# Antibody Fv variants against a Vibrio cystatin domain-containing protein

The target was a cystatin domain-containing protein from Vibrio.

Target sequence: MNVRMFWTLILSVSALPMATHALAVDKQMSKEMKKKMQAICAPEKGLAGGWQVSKVTPDAERSLSMVLHQMNALDKLKQINEVRTQVVAGTRYAIEFEFKDGEIWNAMIFHSARGDYMIERHAKKGPLCPKET

Starting Fv, numbered sequentially along each chain: VH: QVQLVQSGAEVKKPGSSVKVSCKASGYSFDDMAISWVRQAPGQGLEYLGIIFTLLSTTNYNEKFKGRVTITADKSTSTAYMELSSLRSEDTAVYYCAREISHGPSPSYAMDVWGQGTMVTVSS VL: DVVMTQSPLSLPVTLGQPASISCRSSQSLQYSDRYSALYWFQQRPGQSPRRLIYEGSNRDSGVPDRFSGSGSGTDFTLKISRVEAEDVGVYYCMQTLQTEYTFGQGTKLEIK

The predicted pose of the binder on its target:
């Protein structure tokens, strides 16, 4: 749904319920996204199977390489800034990485117990976790 | 069997450089990291740095930043440590050691070590 | 930097007696409820170091069961239940919480 269709509906009084529904869906998705990110970035202490800060490991690099290959950006990597893991039936990775041009990205990858790598969330710009202020 | 085989002993003059090799076999080189550790005669272990071979990212002990360079050649499954501007206090045995991940398990640092390379710096 | 402090630095022991080596870190190595970024190594005279214990308390394959690691947070212990002649050497703890790894000073185990 493009912005121009949304404006056209808003210009008619009958379009107001449609705009309200779209905003409510966006807020719910944002709320669910915030809850997922809070589980990653501020995990409950003592929770078995929760997210944890991890160091860089060869498997974290292998997991990130799947994302970099999809982005055609294997040669652009400067460094890995942060790795977080969750052990399930396999390992879930949430990785913040930085390109040589200084741009920060993050992605999520699952390395299954069977040895498969699957991108759970494609790379997006920005830090993985909010910084404290 | 996983093995790390290092290059032979070297005698160097102050101010020169040394490059020690560490050839890995018995495991995928792209799935390991190679750390470097030294030990001066009668002294403890001192970490120099690490290379993660898949993406060639490195981390160095800040004490040696600017003098140590760690590289890897995937085609020969070999890591290298180069130390420049050598001094007599750099006389030590230099070890390589690997790190791997065992699937979803926690990382296992330095589970296999090379045999060590004696580097002697004297006039 | 995470500073690793071992005690004692010299440990003379009678054959067949227990030995205990302490390792203390300047900050907590506990990164989950089950895992600590702490390793123990043995270096016999004239040999390369050998890993004994990984992630705080897990014994490597081929390491005799008289070796055990324990502790959490900032305080860790390596125990040898009955010292044998082959246990002579230097023992090191190491942290991996940060990618710039650091070792303890080492503990030299000797037979009295």
């Amino acid at each position: 749904m493009n912005v121009r269709m949304f404006w056209t509906l808003i210009l008619s009084v009958s379009a107001l319920p449609m705009a309200t529904h779209a905003l409510a869906v966006d807020k719910q998705m944002s709320k669910e996204m915030k809850k997922k990110m809070q589980a990653i970035c501020a995990p409950e202490k003592g929770l078995a199977g929760g997210w944890q800060v991890s160091k860089v490991t060869p498997d974290a690099e292998r997991s990130l390489s799947m994302v970099l290959h999809q982005m055609n950006a294997l040669d652009k990597l400067k460094q890995i800034n942060e790795v977080r893991t969750q052990v399930v039936a396999g390992t879930r990775y949430a990785i913040e990485f930085e390109f040589k041009d200084g741009e920060i990205w993050n992605a999520m990858i699952f390395h299954s117990a069977r040895g498969d790598y699957m991108i759970e969330r494609h790379a997006k710009k920005g830090p993985l976790c909010p910084k404290e202020t | 069997q996983v093995q790390l085989v290092q290059s032979g002993a070297e005698v160097k003059k102050p101010g020169s450089s040394v490059k020690v090799s560490c050839k890995a076999s018995g495991y995928s080189f792209d799935d390991m990291a190679i750390s470097w550790v030294r030990q001066a005669p009668g002294q403890g272990l001192e970490y120099l740095g690490i290379i993660f071979t898949l993406l060639s990212t490195t981390n160095y002990n800040e004490k040696f930043k600017g003098r140590v360079t760690i590289t890897a050649d995937k085609s020969t499954s070999t890591a290298y440590m180069e130390l420049s501007s050598l001094r007599s206090e750099d006389t030590a045995v230099y070890y390589c050691a690997r790190e791997i991940s065992h699937g979803p398990s926690p990382s296992y640092a330095m589970d296999v070590w090379g045999q060590g390379t004696m580097v002697t710096v004297s006039s | 930097d995470v500073v690793m402090t071992q005690s004692p630095l010299s440990l003379p022991v009678t054959l067949g007696q227990p030995a205990s080596i302490s390792c203390r870190s300047s900050q907590s190595l506990q990164y989950s409820d089950r895992y600590s970024a702490l390793y123990w190594f043995q270096q016999r005279p004239g040999q390369s170091p050998r890993r004994l214990i990984y992630e705080g308390s897990n014994r490597d394959s081929g390491v005799p069961d008289r070796f055990s690691g324990s502790g959490s947070g900032t305080d860790f212990t390596l125990k040898i239940s009955r010292v044998e002649a082959e246990d002579v050497g230097v023992y090191y703890c190491m942290q991996t919480l940060q990618t710039e790894y650091t070792f303890g000073q080492g503990t030299k185990l000797e037979i009295k």

All structures and effects reported here were predicted by computation and assessed at the binding interface, not measured.

(1) The heavy-chain change S101F, in CDR-H3, had a strongly negative predicted effect relative to the starting sequence. The serine had rested against target D59 and formed a hydrogen bond to its backbone, whereas the variant could not be placed reliably on the target. Phenylalanine has no hydroxyl to make that bond, and its ring was probably too large for so close an approach. The starting Fv remained the parent sequence.

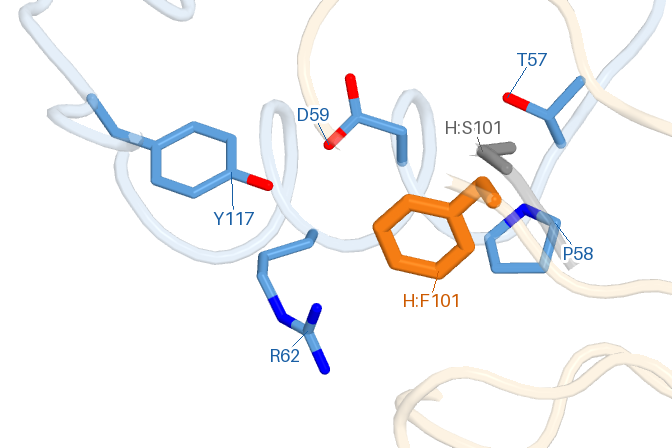
Heavy-chain S101F near target T57, P58, D59, R62 and Y117, with the old side chain in gray, the new one in orange and target residues in blue. These views use one predicted model apiece and draw its polar contacts as dashes; the text follows the consensus of the predictions, so the two can differ.

(2) With heavy-chain S107N, also in CDR-H3, the modelled interaction became weaker. S107 had hydrogen-bonded to target K55 and lain against target T57, and no dependable binding geometry emerged for the variant. Asparagine can also form hydrogen bonds, so the shorter reach of serine may have mattered more than polarity alone. The change was dropped.

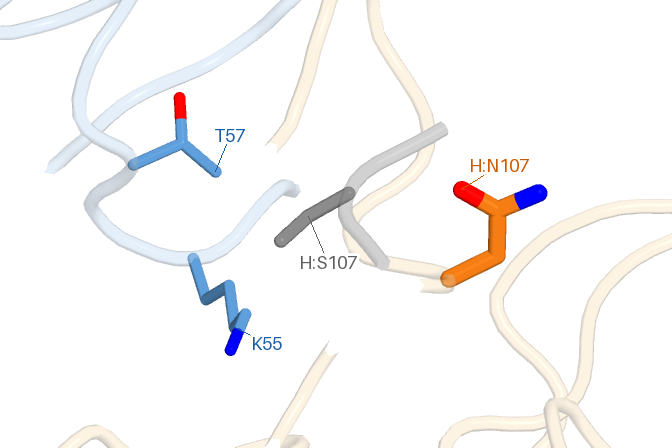
Heavy-chain S107N beside target K55 and T57.

(3) Heavy-chain T57F, in CDR-H2, improved the modelled interface. The threonine's hydrogen bond to target E61 gave way to packing of the new ring against target V56, E61, L77 and I80. Around target K55, light-chain T96 gained a hydrogen bond, while heavy-chain E99 lost its salt bridge and light-chain Y101 its hydrogen bond. Covering a largely hydrophobic patch with an aromatic ring apparently outweighed the polar losses. This variant became the parent sequence.

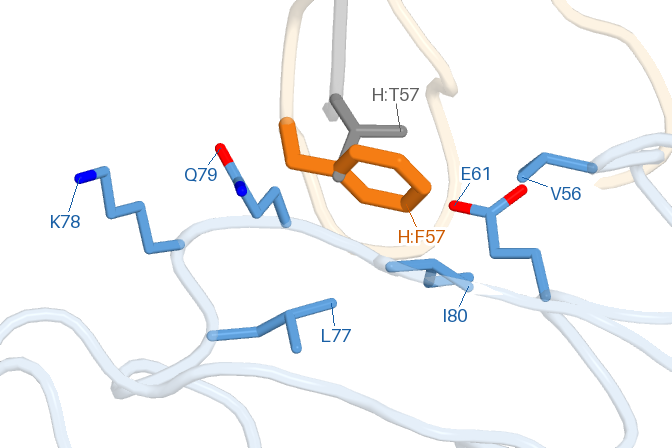
Heavy-chain T57F among target V56, E61, L77, K78, Q79 and I80.

(4) When heavy-chain M32L in CDR-H1 was combined with heavy-chain T53K in CDR-H2, the modelled interface deteriorated sharply. M32 had only grazed target P58, as had T53 target E61, and the variant's position on the target was uncertain. Such marginal contacts did not explain the size of the loss, and the effects of the two changes could not be separated. Neither was kept.

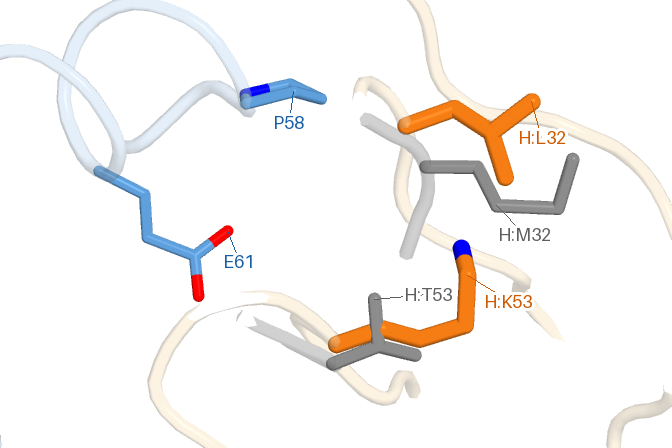
Heavy-chain M32L and T53K with target P58 and E61.

(5) Heavy-chain D31A in CDR-H1, together with light-chain Y31W in CDR-L1, made the modelled interaction much weaker. In the parent sequence, the aspartate formed a salt bridge with R62 on the target helix, and the tyrosine lightly brushed target V53. The variant gave no trustworthy model of the complex. Alanine cannot form the salt bridge and tryptophan needs more room, so either change could have contributed. Both were discarded.

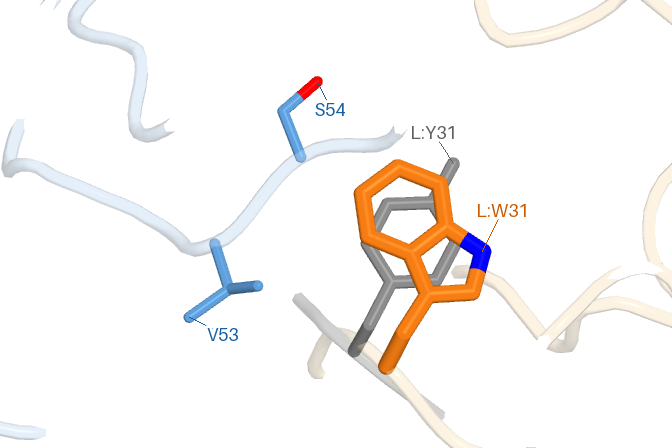
Light-chain Y31W next to target V53 and S54.

(6) The predicted effect of heavy-chain P104G, in CDR-H3, was negative. Proline had made only glancing contact with target T91, and glycine made similarly faint contact with target D59 and T91. The contacts therefore explained little. Proline restricts the backbone whereas glycine frees it, so the loop may have held its shape less well. Proline was retained.

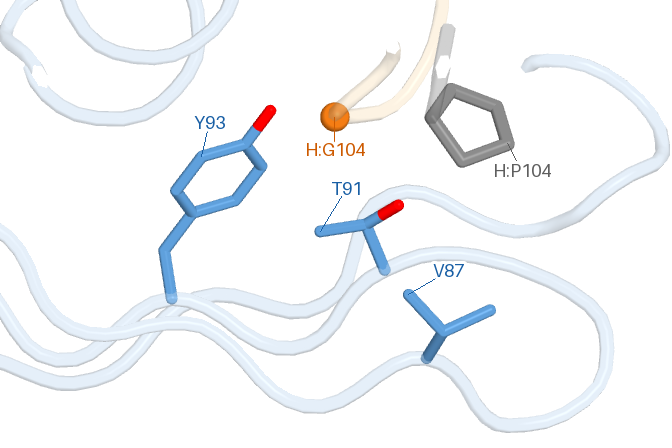
Heavy-chain P104G with target V87, T91 and Y93.

(7) Heavy-chain F52K, in CDR-H2, greatly weakened the modelled interaction. The phenylalanine had lain across target V56, T57 and E61, where a loop leads into the helix, and the lysine variant had no well-defined placement. Although lysine could in principle pair with target E61, a flexible, charged side chain was probably a poor substitute for the flat ring. The parent sequence was unchanged.

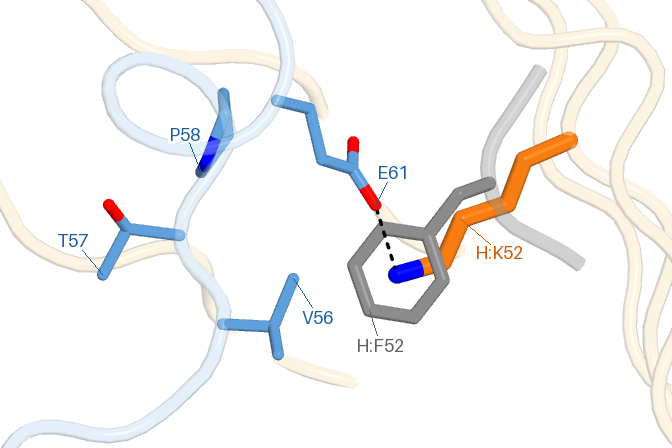
Heavy-chain F52K alongside target V56, T57, P58 and E61.

(8) Pairing heavy-chain D31E with light-chain E55Q, in CDR-L2, had a large negative predicted effect. Heavy-chain D31 had been salt-bridged to target R62, while light-chain E55 had only just reached target K55. The variant's contacts could not be assigned with confidence. The longer glutamate may have misaligned the salt bridge, or the neutral glutamine may have reduced attraction to the lysine, but neither change was tested alone. Neither was carried forward.

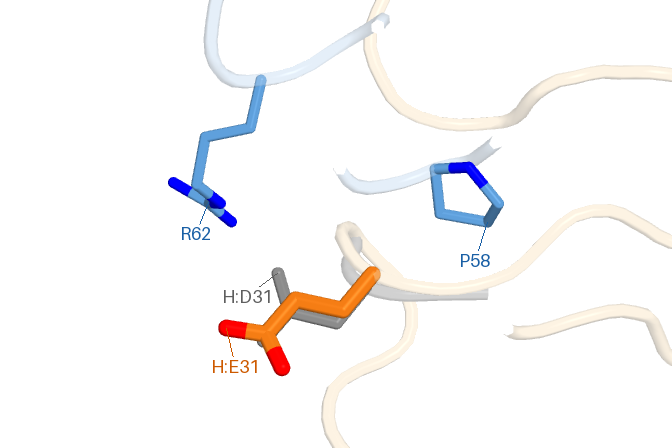
Heavy-chain D31E near target P58 and R62, with the variant superimposed on the pose of the parent sequence.

(9) The light-chain change S32N, in CDR-L1, strengthened the modelled interaction. Asparagine preserved the serine's hydrogen bonding and packing with target Q52 and added a hydrogen bond to the backbone of target V53. Light-chain D33 also gained a hydrogen bond to the backbone of target G46, and the backbone of light-chain T96 gained one to target K55. The longer amide side chain plausibly reached a partner that serine could not and helped to seat the loop. S32N entered the parent sequence.

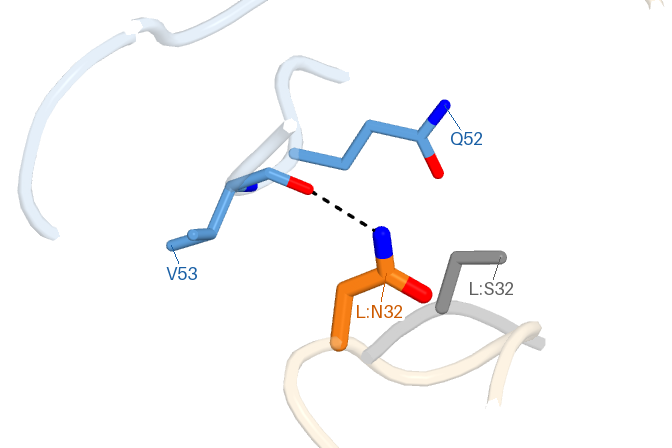
Light-chain S32N beside target Q52 and V53.

(10) With light-chain Q30L in CDR-L1 and light-chain T96D in CDR-L3, the modelled interface improved. Q30 had lacked any consistent target contact, and leucine only skimmed target Q52. At position 96, the backbone hydrogen bond to target K55 was replaced by a salt bridge and packing with the same lysine. Elsewhere, heavy-chain F52, L55 and F57 gained packing against target P58, L64 and Q79, respectively. Heavy-chain F57 lost its packing with target E61 and L77, as did heavy-chain Y108 with target K55. The new charge pair offered a plausible explanation, although its contribution was not isolated from that of the leucine. Both changes were carried forward.

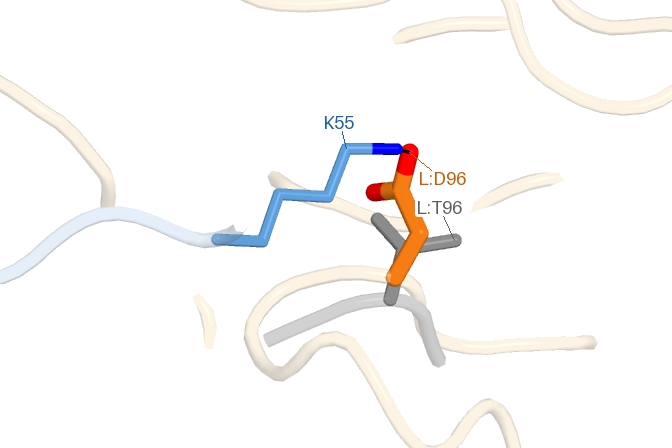
Light-chain T96D and target K55, with the previous binder superimposed on the new pose.

(11) After light-chain Y101D, in CDR-L3, the modelled interface deteriorated. Tyrosine had both hydrogen-bonded to target K55 and packed against it, but aspartate scarcely reached it. Heavy-chain S107 also lost its hydrogen bond to that lysine. A complementary charge thus seemed insufficient at a position that called for the length and surface of tyrosine. The change was not adopted.

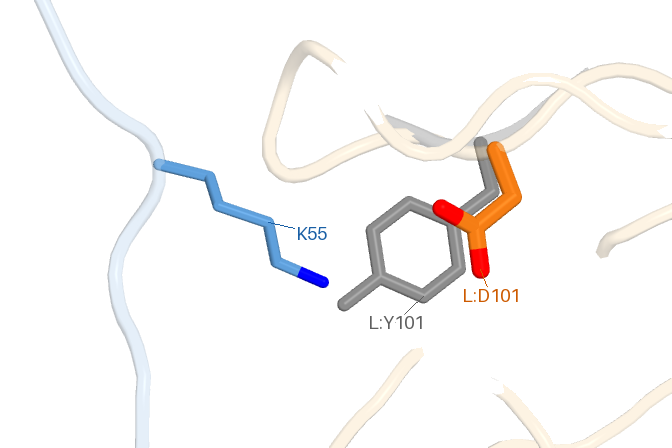
Light-chain Y101D next to target K55.

(12) Heavy-chain T53R produced a strongly negative predicted effect. Like threonine, arginine made only marginal contact with target E61, while heavy-chain F57 regained packing with target E61 and lost it with target Q79. These small shifts did not account for the outcome. A long, positively charged side chain may be poorly tolerated at this point in CDR-H2, which would also fit the lysine-containing variant 4. The parent sequence kept threonine.

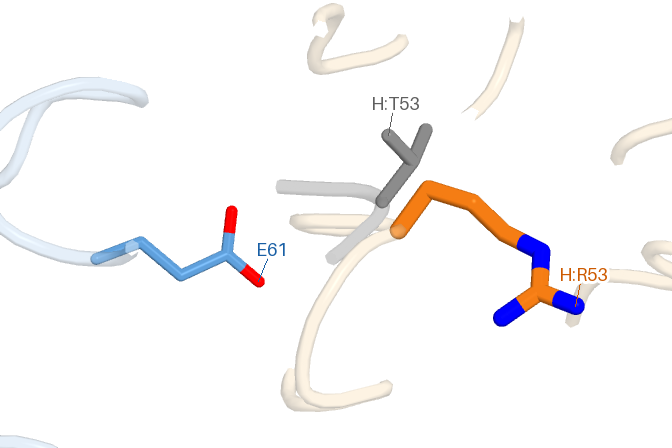
Heavy-chain T53R beside target E61.

(13) With heavy-chain F52R, the modelled interaction was far weaker. The ring had been in contact with target V56, T57, P58 and E61, and the arginine variant yielded no reliable bound arrangement. Together with variant 7, this suggested that the site favored a hydrophobic packing surface over a positive charge, despite the nearby glutamate. Phenylalanine stayed in place.

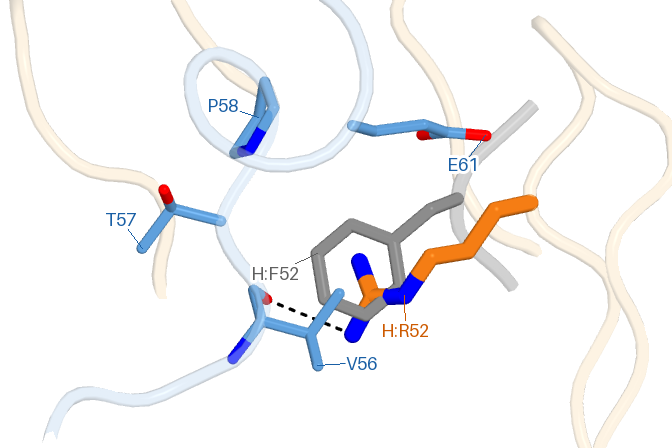
Heavy-chain F52R among target V56, T57, P58 and E61.

(14) Light-chain N32H had a positive predicted effect. In the parent sequence, asparagine packed against target Q52 and V87 and hydrogen-bonded through its backbone to Q52. Histidine maintained these contacts and added a hydrogen bond to T85 on a target strand. Its imidazole ring probably suited the site by combining a flat face with polar atoms able to reach the threonine. The change was kept.

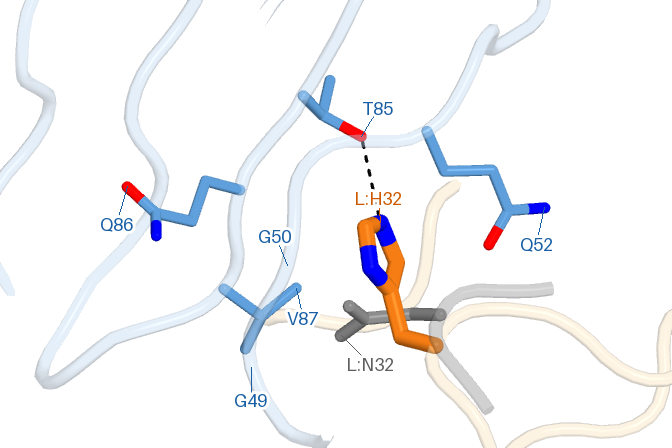
Light-chain N32H with target G49, G50, Q52, T85, Q86 and V87.

Variant 14 ranked highest overall, carrying heavy-chain T57F and light-chain Q30L, S32H and T96D relative to the start. Its complex was predicted with confidence, and its modelled interaction was much stronger than that of the starting Fv.

Final sequence: VH: QVQLVQSGAEVKKPGSSVKVSCKASGYSFDDMAISWVRQAPGQGLEYLGIIFTLLSFTNYNEKFKGRVTITADKSTSTAYMELSSLRSEDTAVYYCAREISHGPSPSYAMDVWGQGTMVTVSS VL: DVVMTQSPLSLPVTLGQPASISCRSSQSLLYHDRYSALYWFQQRPGQSPRRLIYEGSNRDSGVPDRFSGSGSGTDFTLKISRVEAEDVGVYYCMQDLQTEYTFGQGTKLEIK

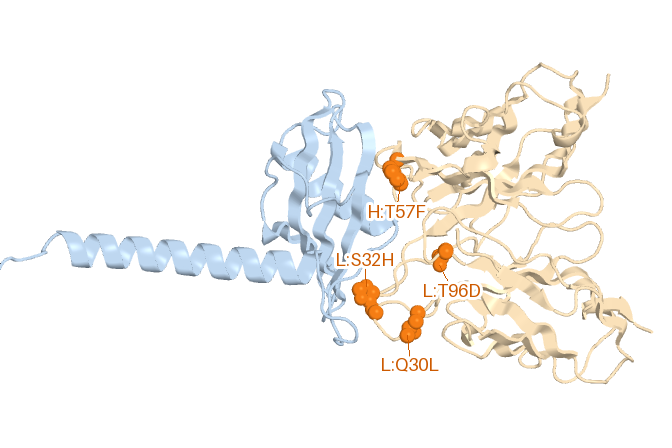
The whole final complex, with the target in pale blue, the binder in pale orange and side chains that differ from the start as orange spheres.

Overall, the predictions favored a hydrophobic CDR-H2 against the target helix and its neighboring residues. Heavy-chain F52 covered target V56, T57, P58 and E61, and a second aromatic ring at heavy-chain position 57 reached target V56 and I80. Heavy-chain L54 and L55 lay along the helix while the loop backbone hydrogen-bonded to target E61, although neither leucine was varied. Nearby, the favored side chains were short and polar: heavy-chain D31 opposite target R62, and heavy-chain S101 against the backbone of target D59.

Around target K55, the predictions favored acidic side chains at heavy-chain position 99 and light-chain position 96, supported by hydrogen bonds from heavy-chain S107 and light-chain Y101. Of the two acids, E99 was never varied and D96 was tested only alongside Q30L. At light-chain position 32, histidine was the preferred residue among those tried, spanning target Q52, T85 and V87.

The predictions disfavored long, positively charged residues at heavy-chain positions 52 and 53, the larger replacements tried for heavy-chain S101 and S107, glycine in place of heavy-chain P104, and a short acid in place of light-chain Y101. Both variants that altered heavy-chain D31 also fared poorly, although each carried a second change.